Scientist: The target is 3-dehydroquinate dehydratase: MSRLLLLNGPNLGILGQREPEVYGKATLADIEAAVAQEVKDNGWDVVSVQRESEGELIQAIQSNYDTVGAIVNPGALMIAGWSLRDALANYPRPWIEVHLSNVWAREQFRHESVIAPLASGIVVGLGAYGYELAARALLNLTRD

The starting nanobody, numbered sequentially, is: EVQLVESGGGLVQAGGSLRLSCVASGITVSESLLAWYRQPPGNERDWVATIYSTAIFYADSVKGRFTVSRDNAKNTLYLQMNSLEPEDTATYYCWDFFTDIWGQGTLVTVSS

Computed backbone of the complex, before any changes:
Amino acid sequence: MSRLLLLNGPNLGILGQREPEVYGKATLADIEAAVAQEVKDNGWDVVSVQRESEGELIQAIQSNYDTVGAIVNPGALMIAGWSLRDALANYPRPWIEVHLSNVWAREQFRHESVIAPLASGIVVGLGAYGYELAARALLNLTRD
Amino acid sequence: EVQLVESGGGLVQAGGSLRLSCVASGITVSESLLAWYRQPPGNERDWVATIYSTAIFYADSVKGRFTVSRDNAKNTLYLQMNSLEPEDTATYYCWDFFTDIWGQGTLVTVSS
Repeated sequence: MSRLLLLNGPNLGILGQREPEVYGKATLADIEAAVAQEVKDNGWDVVSVQRESEGELIQAIQSNYDTVGAIVNPGALMIAGWSLRDALANYPRPWIEVHLSNVWAREQFRHESVIAPLASGIVVGLGAYGYELAARALLNLTRD
Repeated sequence: EVQLVESGGGLVQAGGSLRLSCVASGITVSESLLAWYRQPPGNERDWVATIYSTAIFYADSVKGRFTVSRDNAKNTLYLQMNSLEPEDTATYYCWDFFTDIWGQGTLVTVSS
């Protein structure tokens, strides 16, 4: 069974509670279900990991090299997640960076992501729907 | 419980300097994404500077004049403001990204 890795970084475990006018009302569980639904007809399962620690996210990447692709919302690690970037450089499959908000419309410190240069693509500003679009992108990018 | 308390505001002449402090409790300053914002009288709140890990970012309007630092032993965030201009007059707030807690603010008035 092919598996899709869904990684969410710090503070993303409380989605739906914090700043809903910025991040929307969808919970992490809602996002997981939506991604699973998007990929089920292709026979993919979803491995979902959310951690507050950069080190634990790195361990999740290293433990899941057998996944067919990944969706990564780095949270605040977009700013200074250099170790996460190194781990993603070693991930052998396509992956998409996702942000719920349009980071370009927010404060200047959010305008660059240390992991973005390694991503196969980036989706921003579409809320939870961005994860579904990322899943569709991975289905297309992994087609043989 | 998380609390952020700003201090160090006051009246200063243009060209002067001022250092603001934000004392944190309930969070560890060295592990937090912390920012300074300011709200000029009658205007919206503007971002000033952010510090997270070794990364520090400044708004273009303060770059080269303001410096963010922290003292981990005192669990305190600082904003060193040099070459102050009347346009820097505002209430300055510290903010913690992970808890979404704001301080009460400290007023800075820059006179000509």

All structures and binding effects here come from computation, not measurement.

The first candidate is Tyr52Met in the nanobody's CDR2, where the tyrosine lies against target Ala76, Ile79 and Ala80. Does it retain less affinity?

Colleague: Yes, it is predicted to retain less, and it has no reliable pose. A flexible methionine probably covers that nonpolar patch less well than a ring.

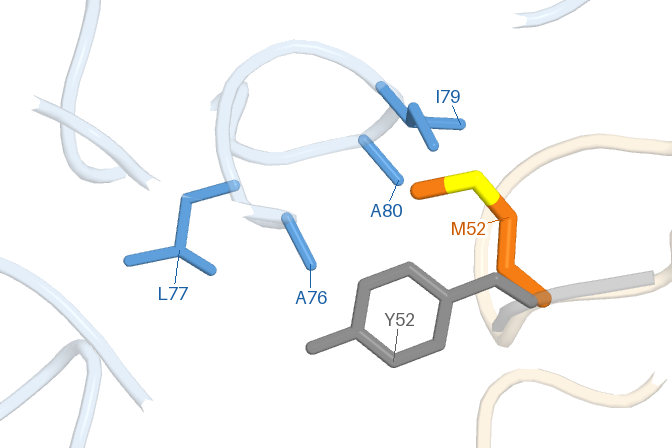
Tyr52Met overlaid on the parent's pose, with the old side chain gray, the new one orange, and target Ala76, Leu77, Ile79 and Ala80 blue. Throughout, dashed lines are the polar contacts of just the one model drawn; the text counts only contacts that most of the models share.

Scientist: Phe57, also in CDR2, touches target Ile79 and Phe109. Briefly, Phe57Arg and binding?

Colleague: A predicted improvement, so this becomes the parent sequence. Arginine keeps both contacts, reaches target Glu112, and hydrogen-bonds to the backbone of Phe109 and Glu112. Nanobody Ala55 also meets Ile79. The long side chain likely preserves the packing while its tip donates bonds that phenylalanine cannot.

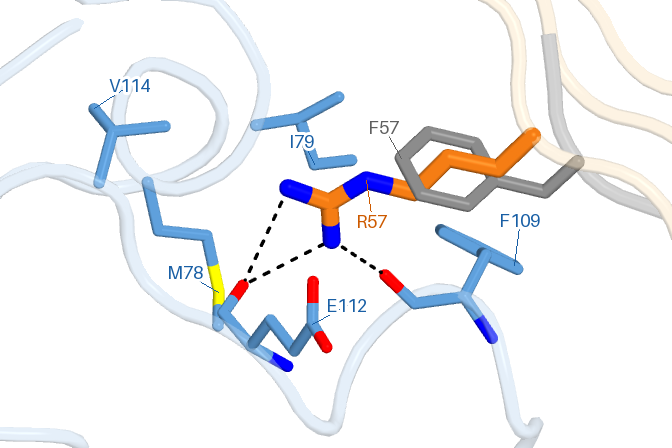
Phe57Arg with target Ile79, Phe109 and Glu112.

Scientist: Thr50 in CDR2 rests on target Phe109. I'm worried Thr50Asn might wreck binding. Should I be?

Colleague: Binding is predicted to worsen, so threonine stays. Asparagine still touches Phe109, and the contacts alone don't explain the loss. Its more polar amide may suit the aromatic ring poorly.

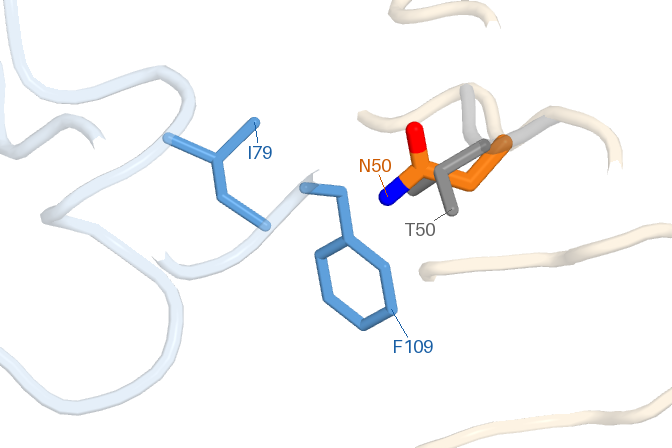
Thr50Asn with target Ile79 and Phe109.

Scientist: In CDR3, Phe98 contacts target Pro10, Asn11 and Ala76, and its backbone hydrogen-bonds to Asn11. What does Phe98Leu do?

Colleague: It greatly weakens modelled binding. Leucine touches Asn11 but loses Pro10 and Ala76, and the backbone bond moves to target Arg18. Nanobody Ala55 also leaves target Ile79. The ring seems to span this site better, and it stays.

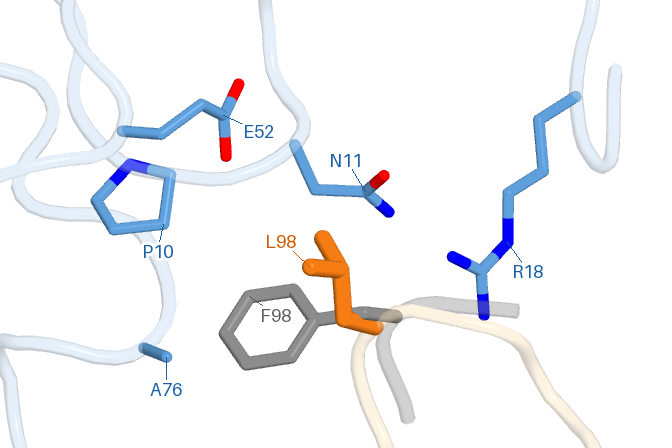
Phe98Leu with target Pro10, Asn11, Arg18 and Ala76.

Scientist: Our Arg57 touches target Ile79, Phe109 and Glu112, bonding to the backbone of the last two. Would ordering Arg57Asn give me a better binder?

Colleague: No, a far worse one is expected, with no dependable pose. Asparagine can donate hydrogen bonds, but is probably too short to make these.

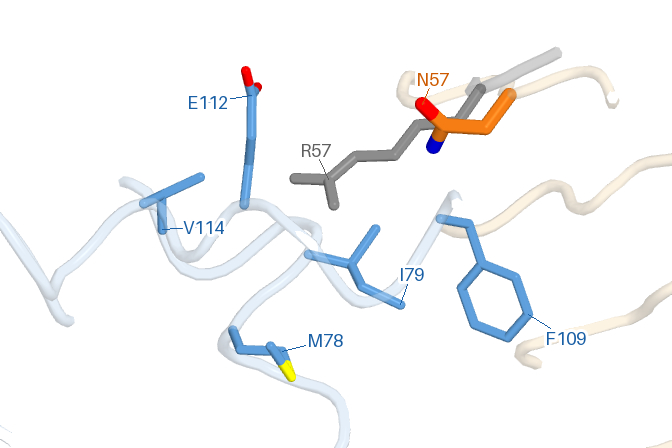
Arg57Asn with target Ile79, Phe109 and Glu112.

Scientist: Take Leu33Tyr/Tyr52Phe/Phe97Gln. Leu33 in CDR1 grazes target Ala76 and Ile79, while Tyr52 meets target Ala76, Leu77 and Ala80. Phe97 in CDR3 touches target Arg18 and Ala76, its backbone bonding to Arg18. Does this candidate retain less affinity than the parent sequence?

Colleague: Yes, far less is predicted, and its placement is uncertain. Crowding at 33, the lost hydroxyl at 52 or the lost ring at 97 could each contribute.

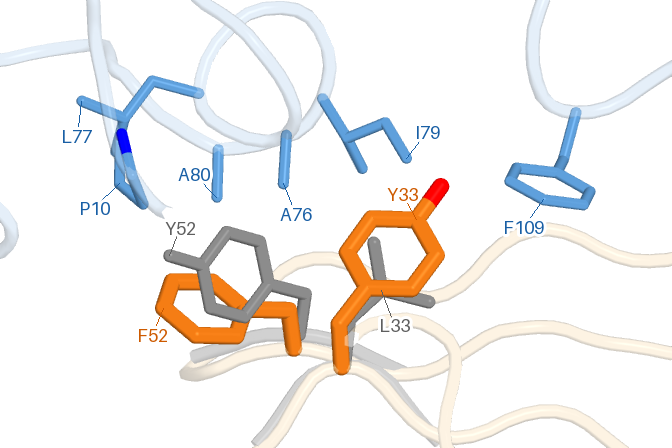
Tyr52Phe and Leu33Tyr overlaid on the parent's pose, with target Ala76, Leu77, Ile79 and Ala80.

Scientist: Ser53 in CDR2 just brushes target Ala80. Leu33 skims target Ala76 and Ile79, and Phe98 covers target Pro10, Asn11 and Ala76. In short, Leu33Ser/Ser53Gly/Phe98Tyr and binding?

Colleague: Severely impaired in the prediction, with no trustworthy pose. Glycine might loosen the loop, or the added hydroxyls might fit badly, but no single mutation can be blamed.

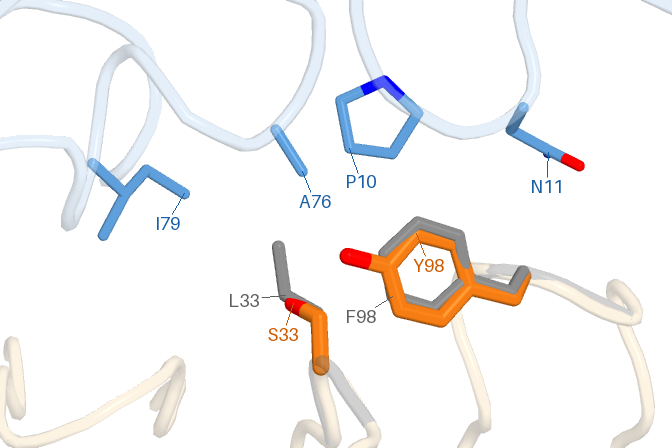
Phe98Tyr and Leu33Ser overlaid on the parent's pose, with target Pro10, Asn11, Ala76 and Ile79.

Scientist: Thr50Ile changes the threonine against target Phe109. Should I worry about binding?

Colleague: No, predicted binding is about the same, so the parent sequence keeps threonine. Isoleucine maintains the contact, and nanobody Arg57 adds a hydrogen bond to the backbone of target Ile79 without evident benefit. The threonine hydroxyl appears dispensable.

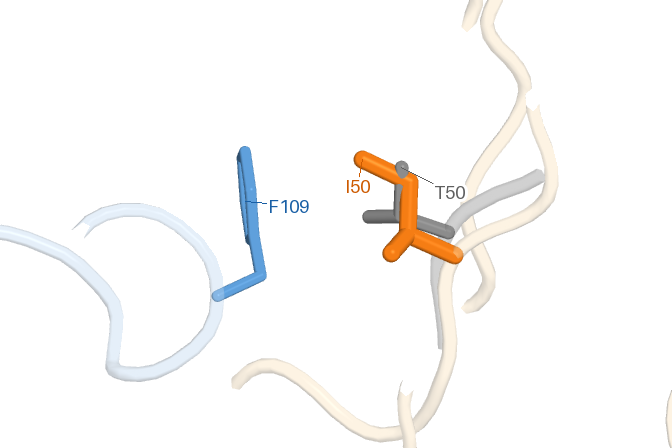
Thr50Ile with target Phe109.

Scientist: Ser53 lightly touches target Ala80, Arg57 engages target Ile79, Phe109 and Glu112, and Phe97 meets target Arg18 and Ala76. What does Ser53Tyr/Arg57Lys/Phe97Arg do?

Colleague: It sharply weakens computed binding and leaves the pose unresolved. Lysine may not reproduce arginine's hydrogen bonds, and a positive charge at 97 could repel target Arg18. Neither effect can be separated from the added bulk at 53.

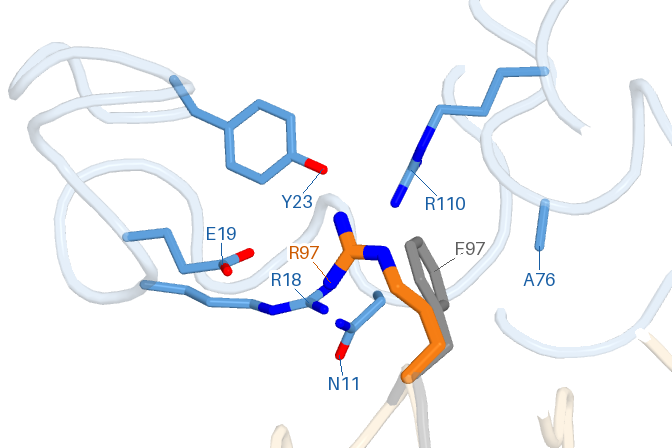
Phe97Arg overlaid on the parent's pose, with target Arg18, Glu19, Ala76 and Arg110.

Scientist: Phe97Trp alone replaces that ring beside target Arg18 and Ala76. Would ordering it get me a better binder?

Colleague: Yes, a better one is predicted, and it becomes the parent sequence. Tryptophan keeps the backbone bond to Arg18 and the Ala76 contact, while trading packing against Arg18 for target Phe109 and Arg110. The larger ring probably helps by bridging two helical stretches.

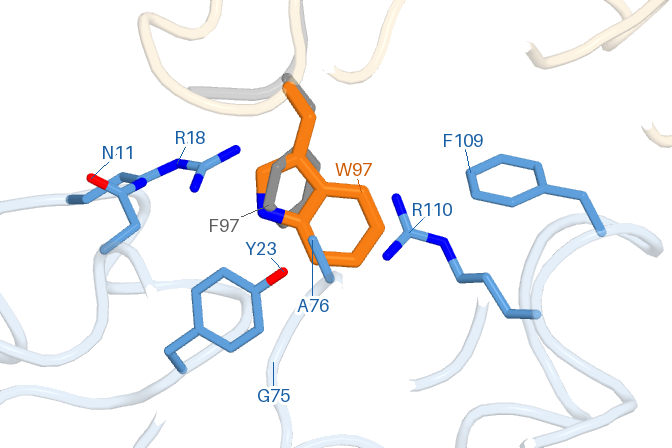
Phe97Trp with target Arg18, Ala76, Phe109 and Arg110.

Scientist: Now Tyr52 touches target Ala76, Leu77, Ile79 and Ala80, our Ala55 shares the last two, and Trp97 spans target Ala76, Phe109 and Arg110. Does Tyr52Phe/Ala55Asn/Trp97Phe hold less affinity?

Colleague: Yes, much less is expected, and no convincing pose emerges. Undoing the tryptophan plausibly contributes, but the shares of the two CDR2 mutations are unknown.

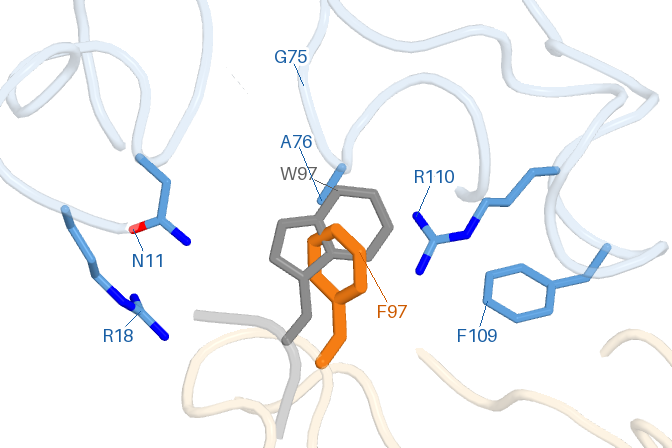
Trp97Phe with target Arg18, Ala76, Phe109 and Arg110.

Scientist: Back to Thr50, against target Phe109. Briefly, Thr50Tyr?

Colleague: It badly impairs predicted binding, with no reliable placement. Since isoleucine is tolerated, tyrosine is probably too large for the space.

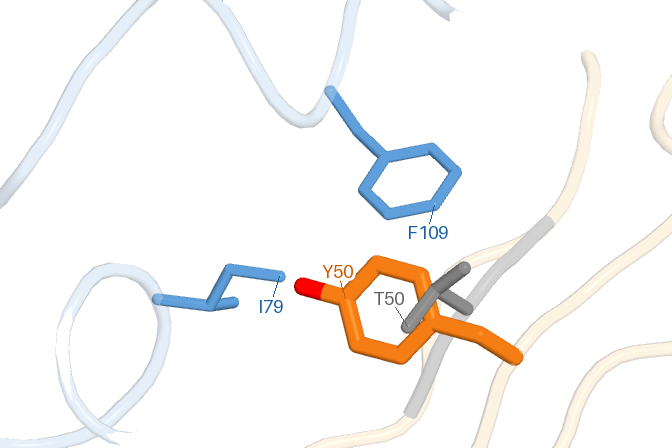
Thr50Tyr with target Ile79 and Phe109.

Scientist: Leu33 now sits against target Ala76 and Ile79, Arg57 still bonds to the backbone of target Phe109 and Glu112, and Tyr58 in CDR2 grazes target Gln108. Should Leu33Tyr/Arg57Tyr/Tyr58Gln worry me?

Colleague: Yes, binding is predicted to worsen greatly. Tyr33 adds a contact with target Phe109 and Gln58 remains peripheral, but Tyr57 loses target Glu112 and both hydrogen bonds. Nanobody Trp97 exchanges target Phe109 and Arg110 for Pro10, Asn11 and Arg18, and Ala55 loses target Ile79. The missing arginine is a plausible cause, though it isn't isolated here.

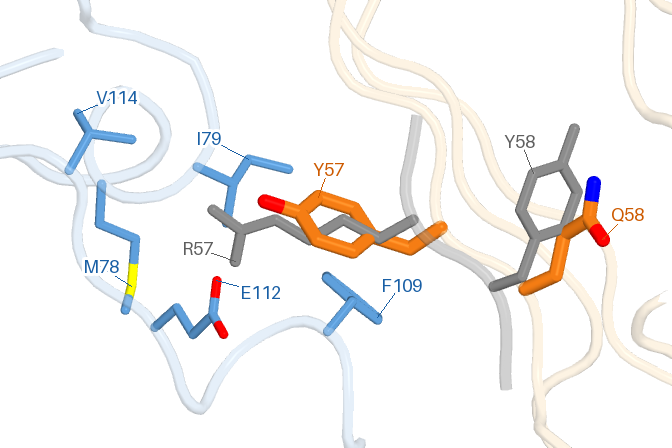
Arg57Tyr and Tyr58Gln with target Ile79, Phe109 and Glu112.

Scientist: Thr50 touches target Phe109, Ala55 touches target Ile79 and Ala80, and Tyr58 scarcely reaches target Gln108. Would ordering Thr50Leu/Ala55Asp/Tyr58Asp give me a better binder?

Colleague: Yes, according to the prediction, and all three enter the parent sequence. Leu50 stays on target Phe109, Asp55 keeps target Ala80 and hydrogen-bonds to target Trp82, and Asp58 remains marginal. Arg57 gains a bond to the backbone of target Ile79, while Leu33 loses target Ala76 and Tyr52 loses target Leu77. The new hydrogen bonds may outweigh those losses, but the credit belongs to the set.

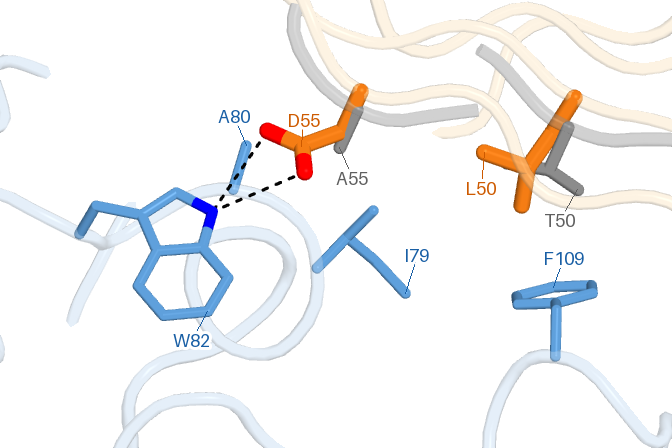
Ala55Asp and Thr50Leu with target Ile79, Ala80, Trp82 and Phe109.

Scientist: Trp97 still lies against target Ala76, Phe109 and Arg110. What does Trp97Phe do by itself?

Colleague: It weakens modelled binding, so tryptophan stays. Phenylalanine touches target Arg18 and Ala76 and keeps its backbone bond to Arg18, but loses Phe109 and Arg110. That supports the idea that the larger ring's reach matters.

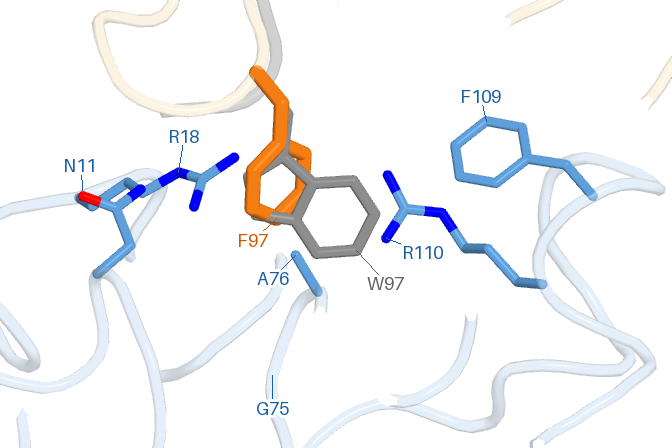
Trp97Phe with target Arg18, Ala76, Phe109 and Arg110.

Scientist: Leu50 meets target Phe109, Trp97 has those same partners, and Asp100 in CDR3 lies against the like-charged target Glu19. Does Leu50Val/Trp97Gly/Asp100Val retain less affinity?

Colleague: Yes, far less is predicted, and the pose shifts. Val50 keeps target Phe109, Gly97 hardly reaches target Ala76, and Val100 meets target Asn11. Tyr52 leaves target Ala76 and Ile79 for Glu54, and Arg57 loses its packing against target Phe109. Removing the large ring may outweigh any relief of charge repulsion, though the effects are entangled.

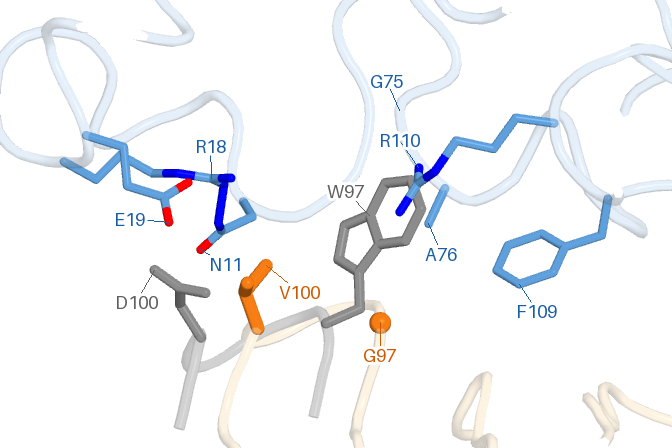
Trp97Gly and Asp100Val with target Asn11, Glu19, Ala76 and Phe109.

Scientist: Which design is best overall?

Colleague: The one carrying Thr50Leu/Ala55Asp/Phe57Arg/Tyr58Asp/Phe97Trp. It has a confidently modelled interface and is predicted to bind far better than the start. Its sequence is: EVQLVESGGGLVQAGGSLRLSCVASGITVSESLLAWYRQPPGNERDWVALIYSTDIRDADSVKGRFTVSRDNAKNTLYLQMNSLEPEDTATYYCWDWFTDIWGQGTLVTVSS

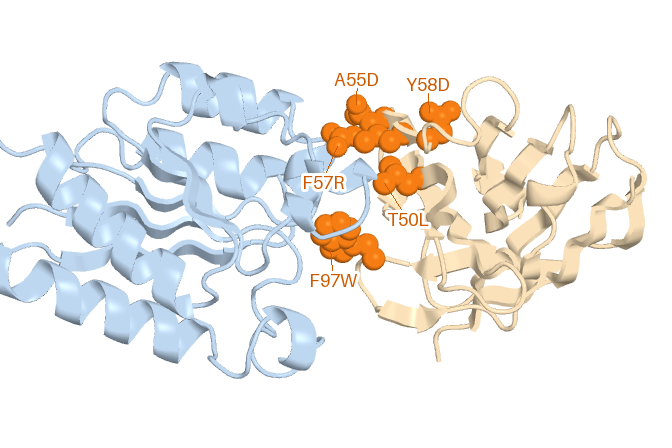
The final complex, with the target pale blue, the nanobody pale orange, and side chains that differ from the start as orange spheres.

Scientist: So what does this target want from a binder?

Colleague: The predictions favor covering target Ala76, Ile79, Ala80 and Phe109 with nonpolar surface and adding hydrogen bonds around that patch. The clearest preferences in the nanobody are arginine at 57, which in the final design bonds to the backbone of target Met78, Ile79, Phe109 and Glu112, and tryptophan at 97, reaching from target Ala76 to Phe109 and Arg110.

They also favor keeping the rings of Tyr52 and Phe98, with a modest, largely nonpolar side chain at 50. Asp55, bonding to target Trp82, is supported only together with Leu50 and Asp58. Framework residues Tyr37, Trp47 and Asp60 contact the target from Glu107 to Phe109, though no candidate tests them.

The predictions disfavor asparagine or tyrosine at 50, methionine at 52, leucine at 98, shorter side chains at 57 and smaller ones at 97.